Shaping a minibinder against a CoA-binding protein from Bacillota

A tyrosine among lysines and arginines is the landmark of this site on a CoA-binding protein from Bacillota. Nearby lies a mostly nonpolar patch of proline, cysteine, leucine and valine. The starting binder, 63 residues long, meets this surface with two helices, which follow an acidic N-terminal loop.

The target sequence is MSQHEWLEYKNWAVIGASEKNRSYGRKITQRLLDEGYNVIPVSRNYDTILGEKSYQKLTEYDGPIDVVDFVISPSIGIRILDDVIEKGIKKILLQPGSASAALIQKAKNHDIEVLESCVLVLLSEK

The starting binder is MNEEDEDDDEEELELLREMLEFIIEEIREILKNPENITPKQIRRLIRLAELYIEIREDFLELQ

The predicted pose of the binder on its target:
């Protein structure tokens, strides 16, 4: 599957979403919302992000999730990957700075497709 | 928790730094073969440069 075909999926969780002004997590969340995606923000610090209900854990959201976008350190991300595995989600995007060899290998061991890219850059490639 | 807020700031700066480096590498890849750059790639360069400026402003503001 090409990297741009990932953008055809509509339900995106953002791990490391934030309401902090000028943060990368906020920018990703805003851009996905602006492009018409259904965005599920996941953050330990916020109840609402950009008008969307935010969840402290991925497993608290019971609706559909197609892609999980990681914008958080890989030491934290590898633990959150357990929630991705539990929910049976099969696609993760690792933003720059969010990848590690251990995280990627763990995802691949559970048949999770991994994309190392930036969703902002992918959206700009039209 | 308050420690998570401080970790978020330091983590955020590192993520922004990694994003800046990623954008630069995307630009370098397009410019690698300047004789083959298409109009579509030129438009992409413009958008990458605009994104770089935006992320750099975020990085400087958060420091």
């Amino acid at each position: 599957m090409s990297q741009h075909e990932w953008l055809e999926y509509k339900n995106w969780a953002v791990i490391g979403a934030s309401e902090k002004n000028r943060s990368y997590g906020r920018k990703i969340t805003q851009r996905l919302l602006d492009e018409g995606y259904n965005v599920i923000p996941v953050s330990r610090n916020y109840d609402t992000i950009l008008g969307e209900k935010s969840y402290q854990k991925l497993t608290e959201y019971d609706g559909p999730i197609d892609v999980v976008d990681f914008v958080i350190s890989p030491s934290i991300g590898i633990r959150i990957l357990d929630d991705v595995i539990e929910k049976g989600i099969k696609k993760i995007l690792l933003q720059p700075g969010s990848a590690s060899a251990a995280l990627i290998q763990k995802a691949k061991n559970h048949d999770i497709e991994v994309l190392e890219s930036c969703v902002l850059v992918l959206l700009s490639e039209k | 928790m308050n420690e998570e807020d401080e970790d978020d700031d330091e983590e955020e700066l590192e993520l922004l730094r990694e994003m800046l480096e990623f954008i630069i590498e995307e630009i370098r890849e397009i410019l690698k073969n300047p004789e083959n750059i298409t109009p579509k790639q030129i438009r992409r360069l413009i958008r990458l440069a605009e994104l770089y400026i935006e992320i750099r402003e975020d990085f400087l503001e958060l420091q």

All structures and outcomes here come from prediction, not from experiment. Each candidate makes one or more substitutions in the incumbent, the best binder so far.

What happens with E4M/E12R/M19Q, which alters the binder's loop and first helix? Predicted affinity decreases sharply. In the starting binder, E4 has no lasting partner, E12 lies against target S23 and Y24 and hydrogen-bonds to the Y24 backbone, and M19 rests on target Y24, P96 and C118. The candidate cannot be placed reliably on the target, so there are no new contacts to read and no single substitution to blame.

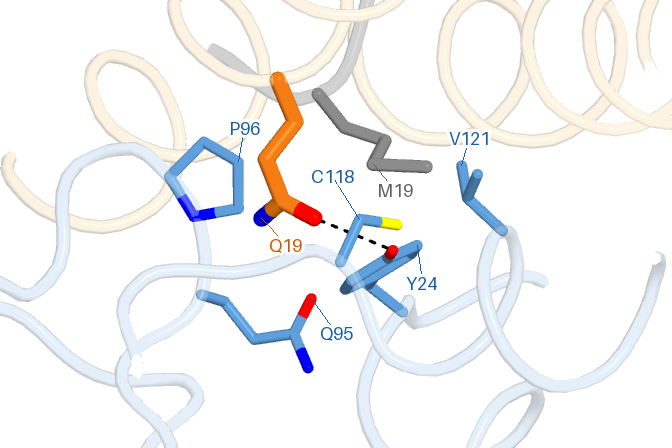
M19Q, with the old side chain in gray, the new in orange, and target Y24, Q95, P96, C118 and V121 in blue. Each close-up shows one of several predicted models, with close polar atoms joined by dashes; the text counts only contacts that most of the models share.

How does E4M/E12R/D58P fare? It scores below the starting design. Binder M4 stays unengaged, while R12 loses the hydrogen bond to target Y24 and brings positive charge close to target K20. In the second helix, P58 still touches target R22 but gives up the aspartate's salt bridges to R22 and K27. Repulsion, lost charge pairs and proline's poor fit in helices could all contribute.

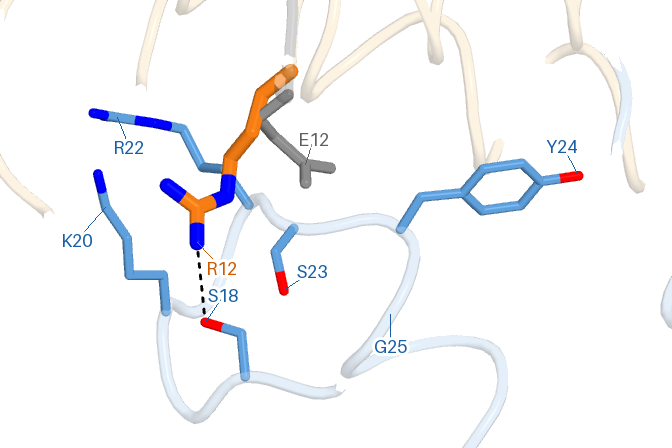
E12R beside target K20, R22, S23 and Y24.

What does N2D do at the tip of the binder's loop? Predicted affinity is essentially unchanged, and the starting design stays. Neither side chain keeps hold of the target. Elsewhere, binder R47 loses its hydrogen bond to the backbone of target S124, at no evident cost.

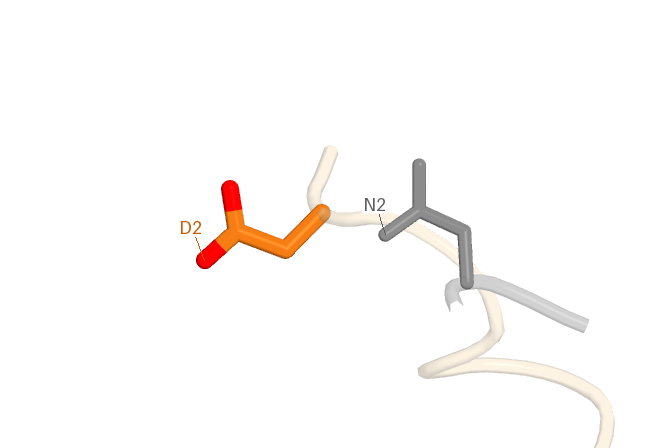
N2D, with the old binder overlaid on the new pose and no target residue close enough to draw.

And D5N, further along the loop? It scores level with the incumbent and is not kept. Aspartate and asparagine both merely graze target K20, which may be why the charge matters little. Binder L16 also slips off target Y24.

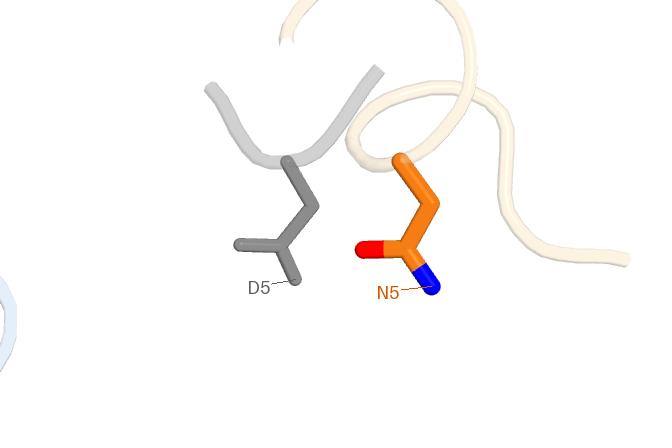
D5N in overlaid poses, with no target residue in range.

What comes of E4Y, an aromatic residue in the loop? The modelled interface improves, and this candidate becomes the incumbent. Where glutamate had no stable contact, tyrosine lies against target R44, I72, I76 and I80. The pose shifts: binder D5 gains a hydrogen bond to target N45, binder E6 meets target G16 and S18, and binder E12 stops packing against target Y24. The gain could come from the ring's contacts, or from removing one charge from a very acidic loop.

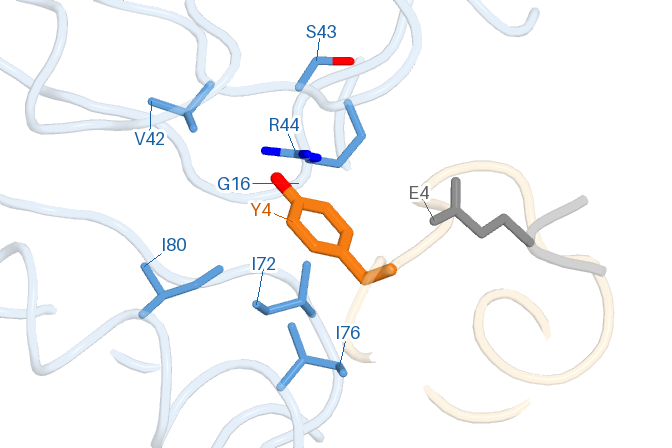
E4Y in overlaid poses, near target R44, I72, I76 and I80.

Where does E6T/E18D/L51I land? Far below the incumbent. Binder E6 had hydrogen-bonded to target S43 and N45 and to the backbone of target R44 and N45; the shorter threonine instead bonds to the backbone of target G16 and touches I72. Binder D18 keeps the contacts with target P96 and G97, position 51 moves from target L120 to V121, and binder Y4 leaves target I72 and I76 for other partners. The lost hydrogen bonds are a plausible cause, though not an isolated one.

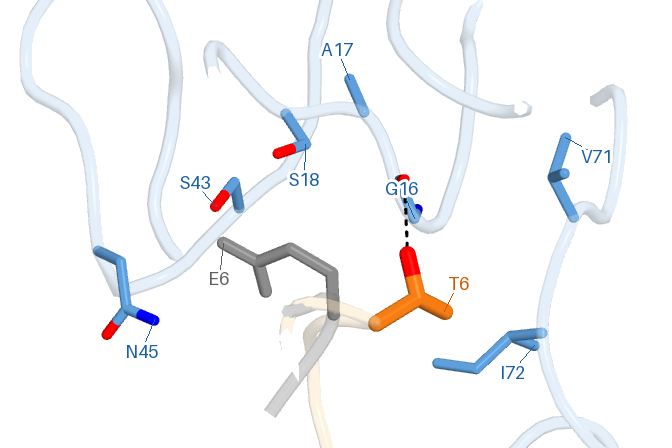
E6T among target G16, S18, S43, N45 and I72.

How is E11P received, early in the first helix? It is strongly disfavored by the calculation. The glutamate only brushed target S73, and proline holds no contact. However, binder Y4, D5 and E6 lose contacts with target R44, N45 and G16, respectively. Proline restricts the backbone and lacks an amide hydrogen, so it may disturb how the helix presents the preceding loop.

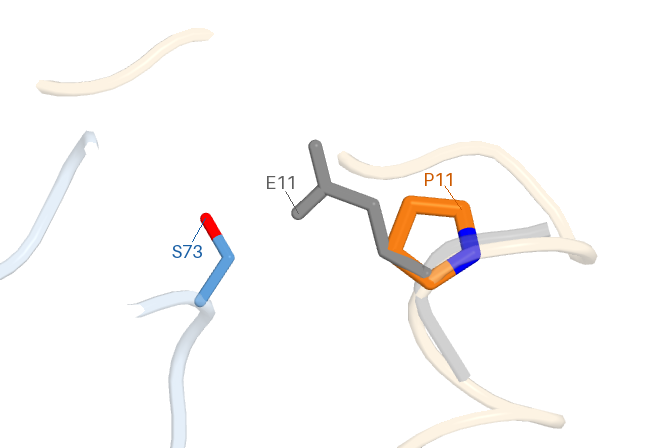
E11P next to target S73.

What about N2E/D5Q/E18Y? The modelled interface deteriorates. Binder position 2 loosens its contact with target R79, Q5 loses the hydrogen bond to target N45, and binder E6 comes off target G16 and S18. In the first helix, Y18 covers target P96 and G97 as glutamate did. The visible losses lie in the loop, but the substitutions cannot be judged separately.

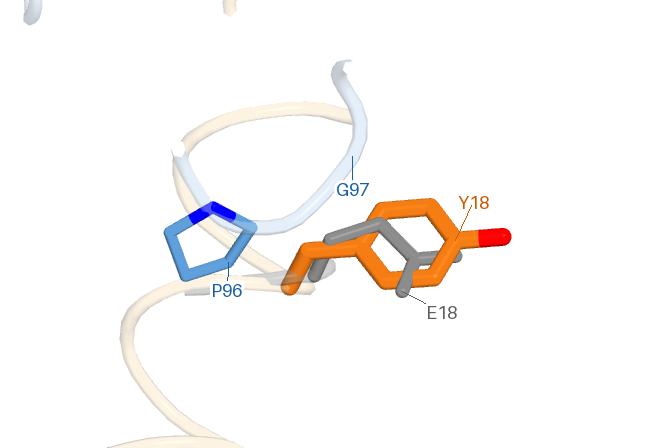
E18Y beside target P96 and G97.

What follows from E14R/L16H/E26R, all in the first helix? Predicted affinity increases, and all three join E4Y in the incumbent. Binder R14 hydrogen-bonds to the backbone of target G97, where glutamate had no partner. Binder L16 had only skimmed target Y24, whereas H16 sits against target S23 and Y24 and bonds to the backbone of R22. Binder R26 turns a like-charge encounter with target E125 into a salt bridge. Some contacts of binder E6 and L15 are lost, but each substitution makes chemical sense, and the credit belongs to the set.

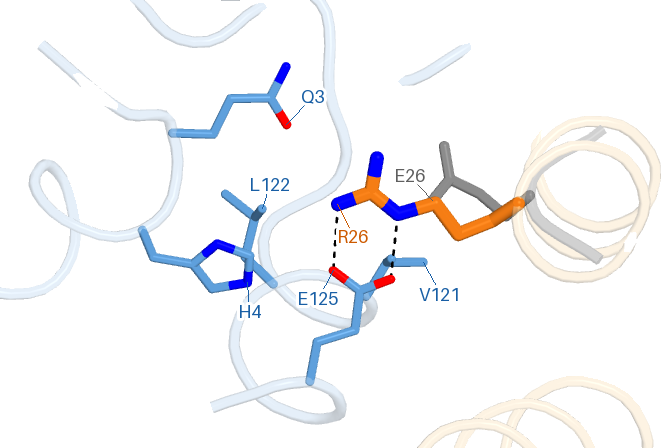
E26R near target Q3, H4, V121, L122 and E125.

What is the effect of D5T in the loop? The calculation has no clear preference, so the incumbent stands. Threonine drops the hydrogen bond to target N45, suggesting that this bond is dispensable.

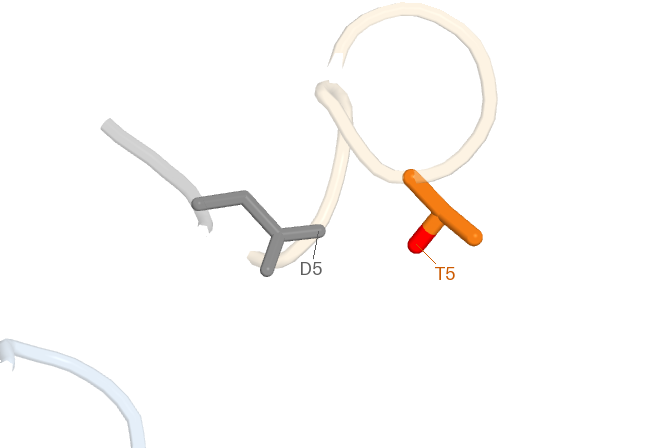
D5T in overlaid poses, with no target residue near enough to show.

How does D7E/R14K/R26Y compare? It is computed to be unfavorable. Binder D7 had hydrogen-bonded to target S18, Y46 and K20, but the longer glutamate moves over to target I72, S73 and I76, and binder Y4 relocates too. Binder K14 hardly reaches target G97, and binder Y26 offers target E125 a hydrogen bond in place of a salt bridge. Keeping a charge, as at positions 7 and 14, does not ensure keeping its contacts.

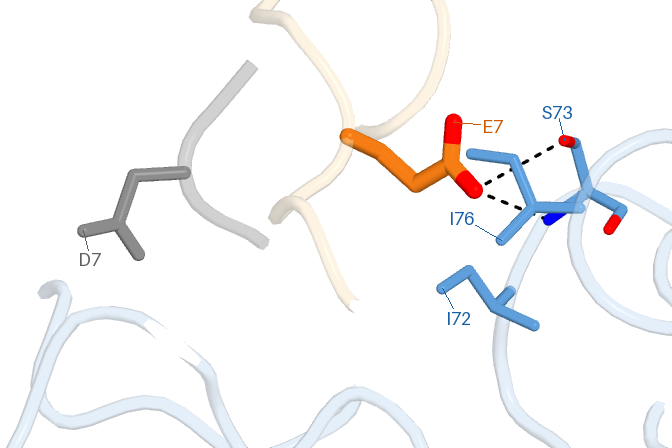
D7E in overlaid poses, beside target I72, S73 and I76.

What does Y4K make of the loop? Predicted affinity holds steady, and tyrosine is retained. Lysine abandons the contacts with target R44, I72, I76 and I80, and binder D5 and E6 lose hydrogen bonds as well. The contacts do not explain this tolerance. Perhaps E4Y helped mainly by removing glutamate, or the revised first helix now compensates.

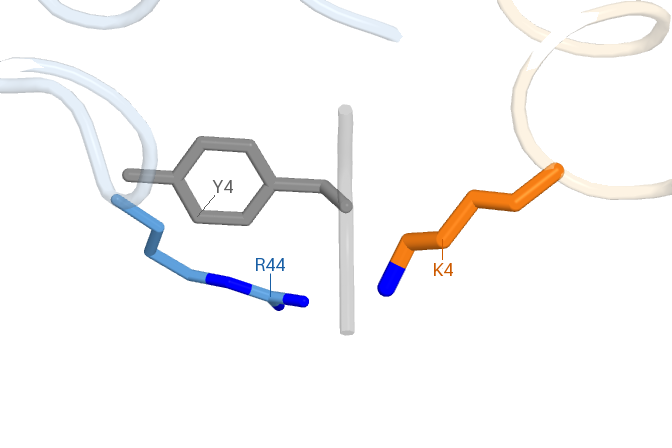
Y4K in overlaid poses, near target R44.

What happens when E18A shortens a side chain in the first helix? The candidate scores about even and is set aside. Alanine still touches target P96 but no longer G97, and binder R26 stops packing against target E125. The full glutamate appears to add little here.

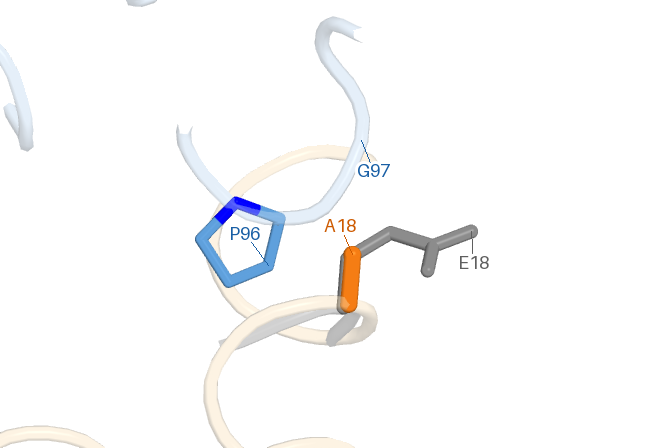
E18A alongside target P96 and G97.

And E12M, earlier in that helix? It is computed to be neutral, leaving the incumbent in place. Methionine gives up the hydrogen bond to the backbone of target Y24 but lies along K20 and S23, while binder E6 gains contact with target N45 and Y46. The added packing may offset the missing bond.

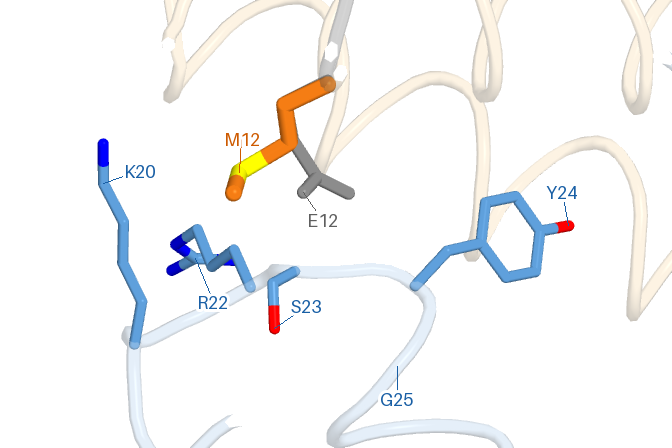
E12M near target K20, R22, S23 and Y24.

How does the loop take Y4Q? Predicted affinity barely moves, and the substitution is not adopted. Like lysine, glutamine finds no lasting partner, and binder D5 and E6 lose the same contacts as before. This again suggests that the ring is not essential in this background.

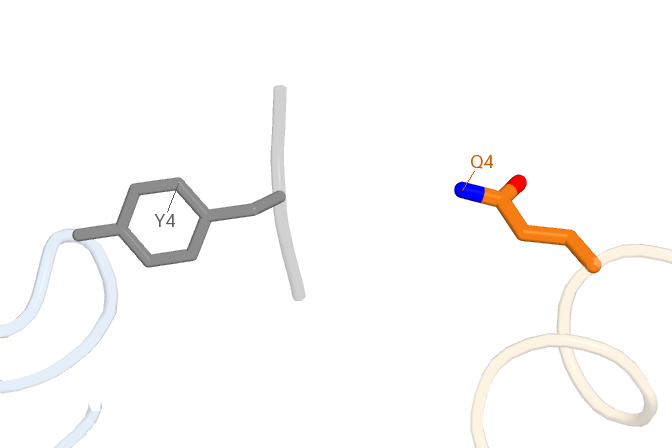
Y4Q in overlaid poses, with no target residue within drawing distance.

What does R44Q do in the binder's second helix? It scores on a par with the incumbent, which remains. The salt bridge to target E125 gives way to a hydrogen bond with that residue's backbone, and the packing persists. One polar contact seems able to stand in for the other.

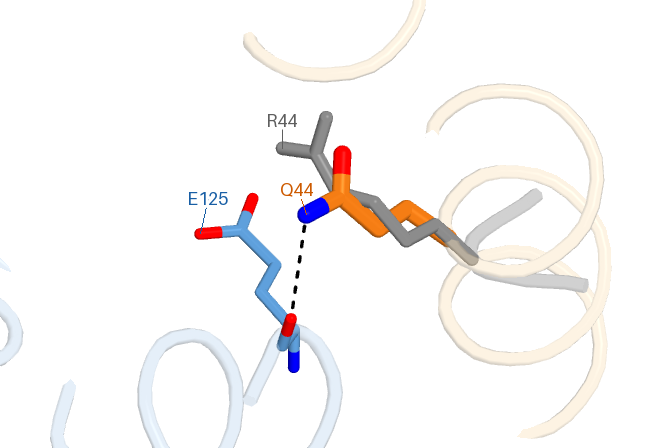
Binder R44Q next to target E125.

What results from M19A, in the middle of the first helix? It is favored by the calculation and is carried forward. Methionine touched target Y24 and C118, while alanine touches only Y24. Binder L15 trades target G97 for Y24 and binder L48 reaches target E125, although binder Y4 and R26 shed some packing. A small side chain may let the helix settle more comfortably against the target's tyrosine. The larger, polar glutamine appeared here in a strongly disfavored candidate, which fits that reading without proving it.

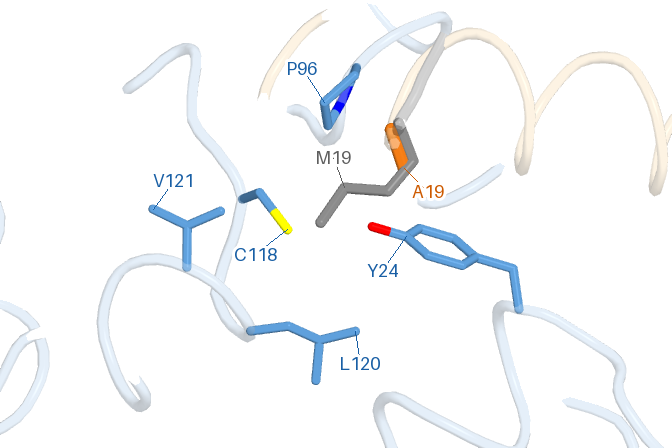
M19A among target Y24, P96, C118, L120 and V121.

How does N2D fare in this background? Once more, predicted affinity is about the same, and asparagine stays. The asparagine had no regular partner, and aspartate only flits past target I76 and R79. Binder Y4 loses its backbone hydrogen bond to target R44 without apparent consequence.

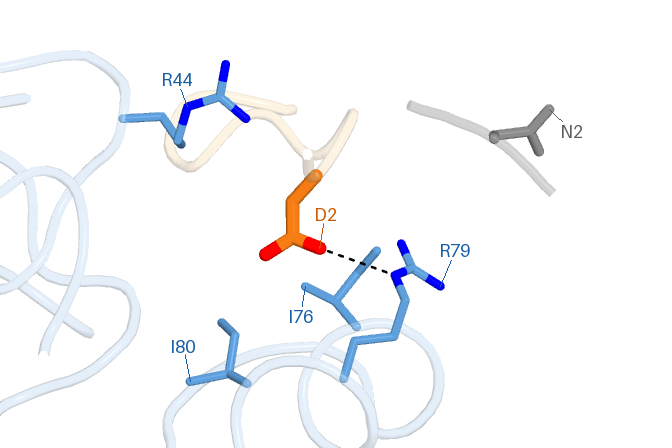
N2D in overlaid poses, near target R44, I76, R79 and I80.

The best design overall carries E4Y/E14R/L16H/M19A/E26R. It scores far above the starting binder, and its interface is predicted with confidence.

Its sequence is MNEYDEDDDEEELRLHREALEFIIERIREILKNPENITPKQIRRLIRLAELYIEIREDFLELQ

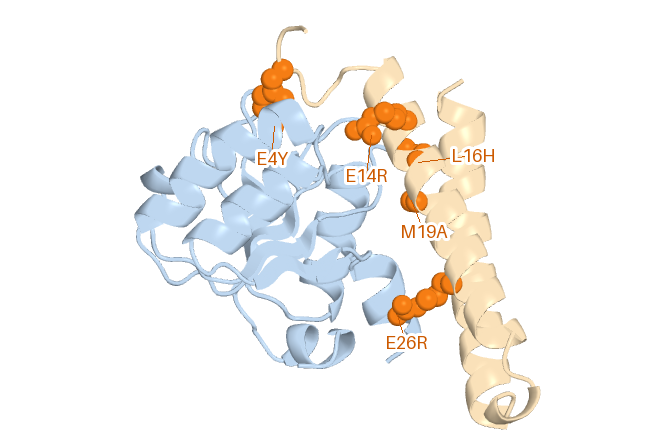
The whole final complex, with the target in pale blue, the binder in pale orange and the substituted side chains as orange spheres.

What, then, does this target want? Along the binder's first helix, the predictions favor a small alanine at 19 against target Y24, with L15 beside it. They also favor, as a group, arginine at 14 and histidine at 16 to bond with the target's backbone, and arginine at 26 to meet target E125. Binder F22, L48 and L51 cover the nonpolar patch around target P96, C118, L120 and V121, while the acidic binder residues D9, E54 and D58 pair with the basic cluster of target K20, R22 and K27. In the binder's loop, E6 and D7 supply hydrogen bonds around target S18, S43, N45 and Y46. These last three groups rest mainly on modelled contacts, since none of their members was changed alone.

Binder positions 2, 5, 12, 18 and 44 tolerate the single substitutions tried, and position 4 accepts lysine or glutamine in place of tyrosine. The predictions argue most directly against proline at 11. Less certainly, because the evidence comes from combined substitutions, they favor avoiding proline at 58, arginine at 12 near target K20, glutamine at 19, and changes to the reach of the loop's acids at 6 and 7.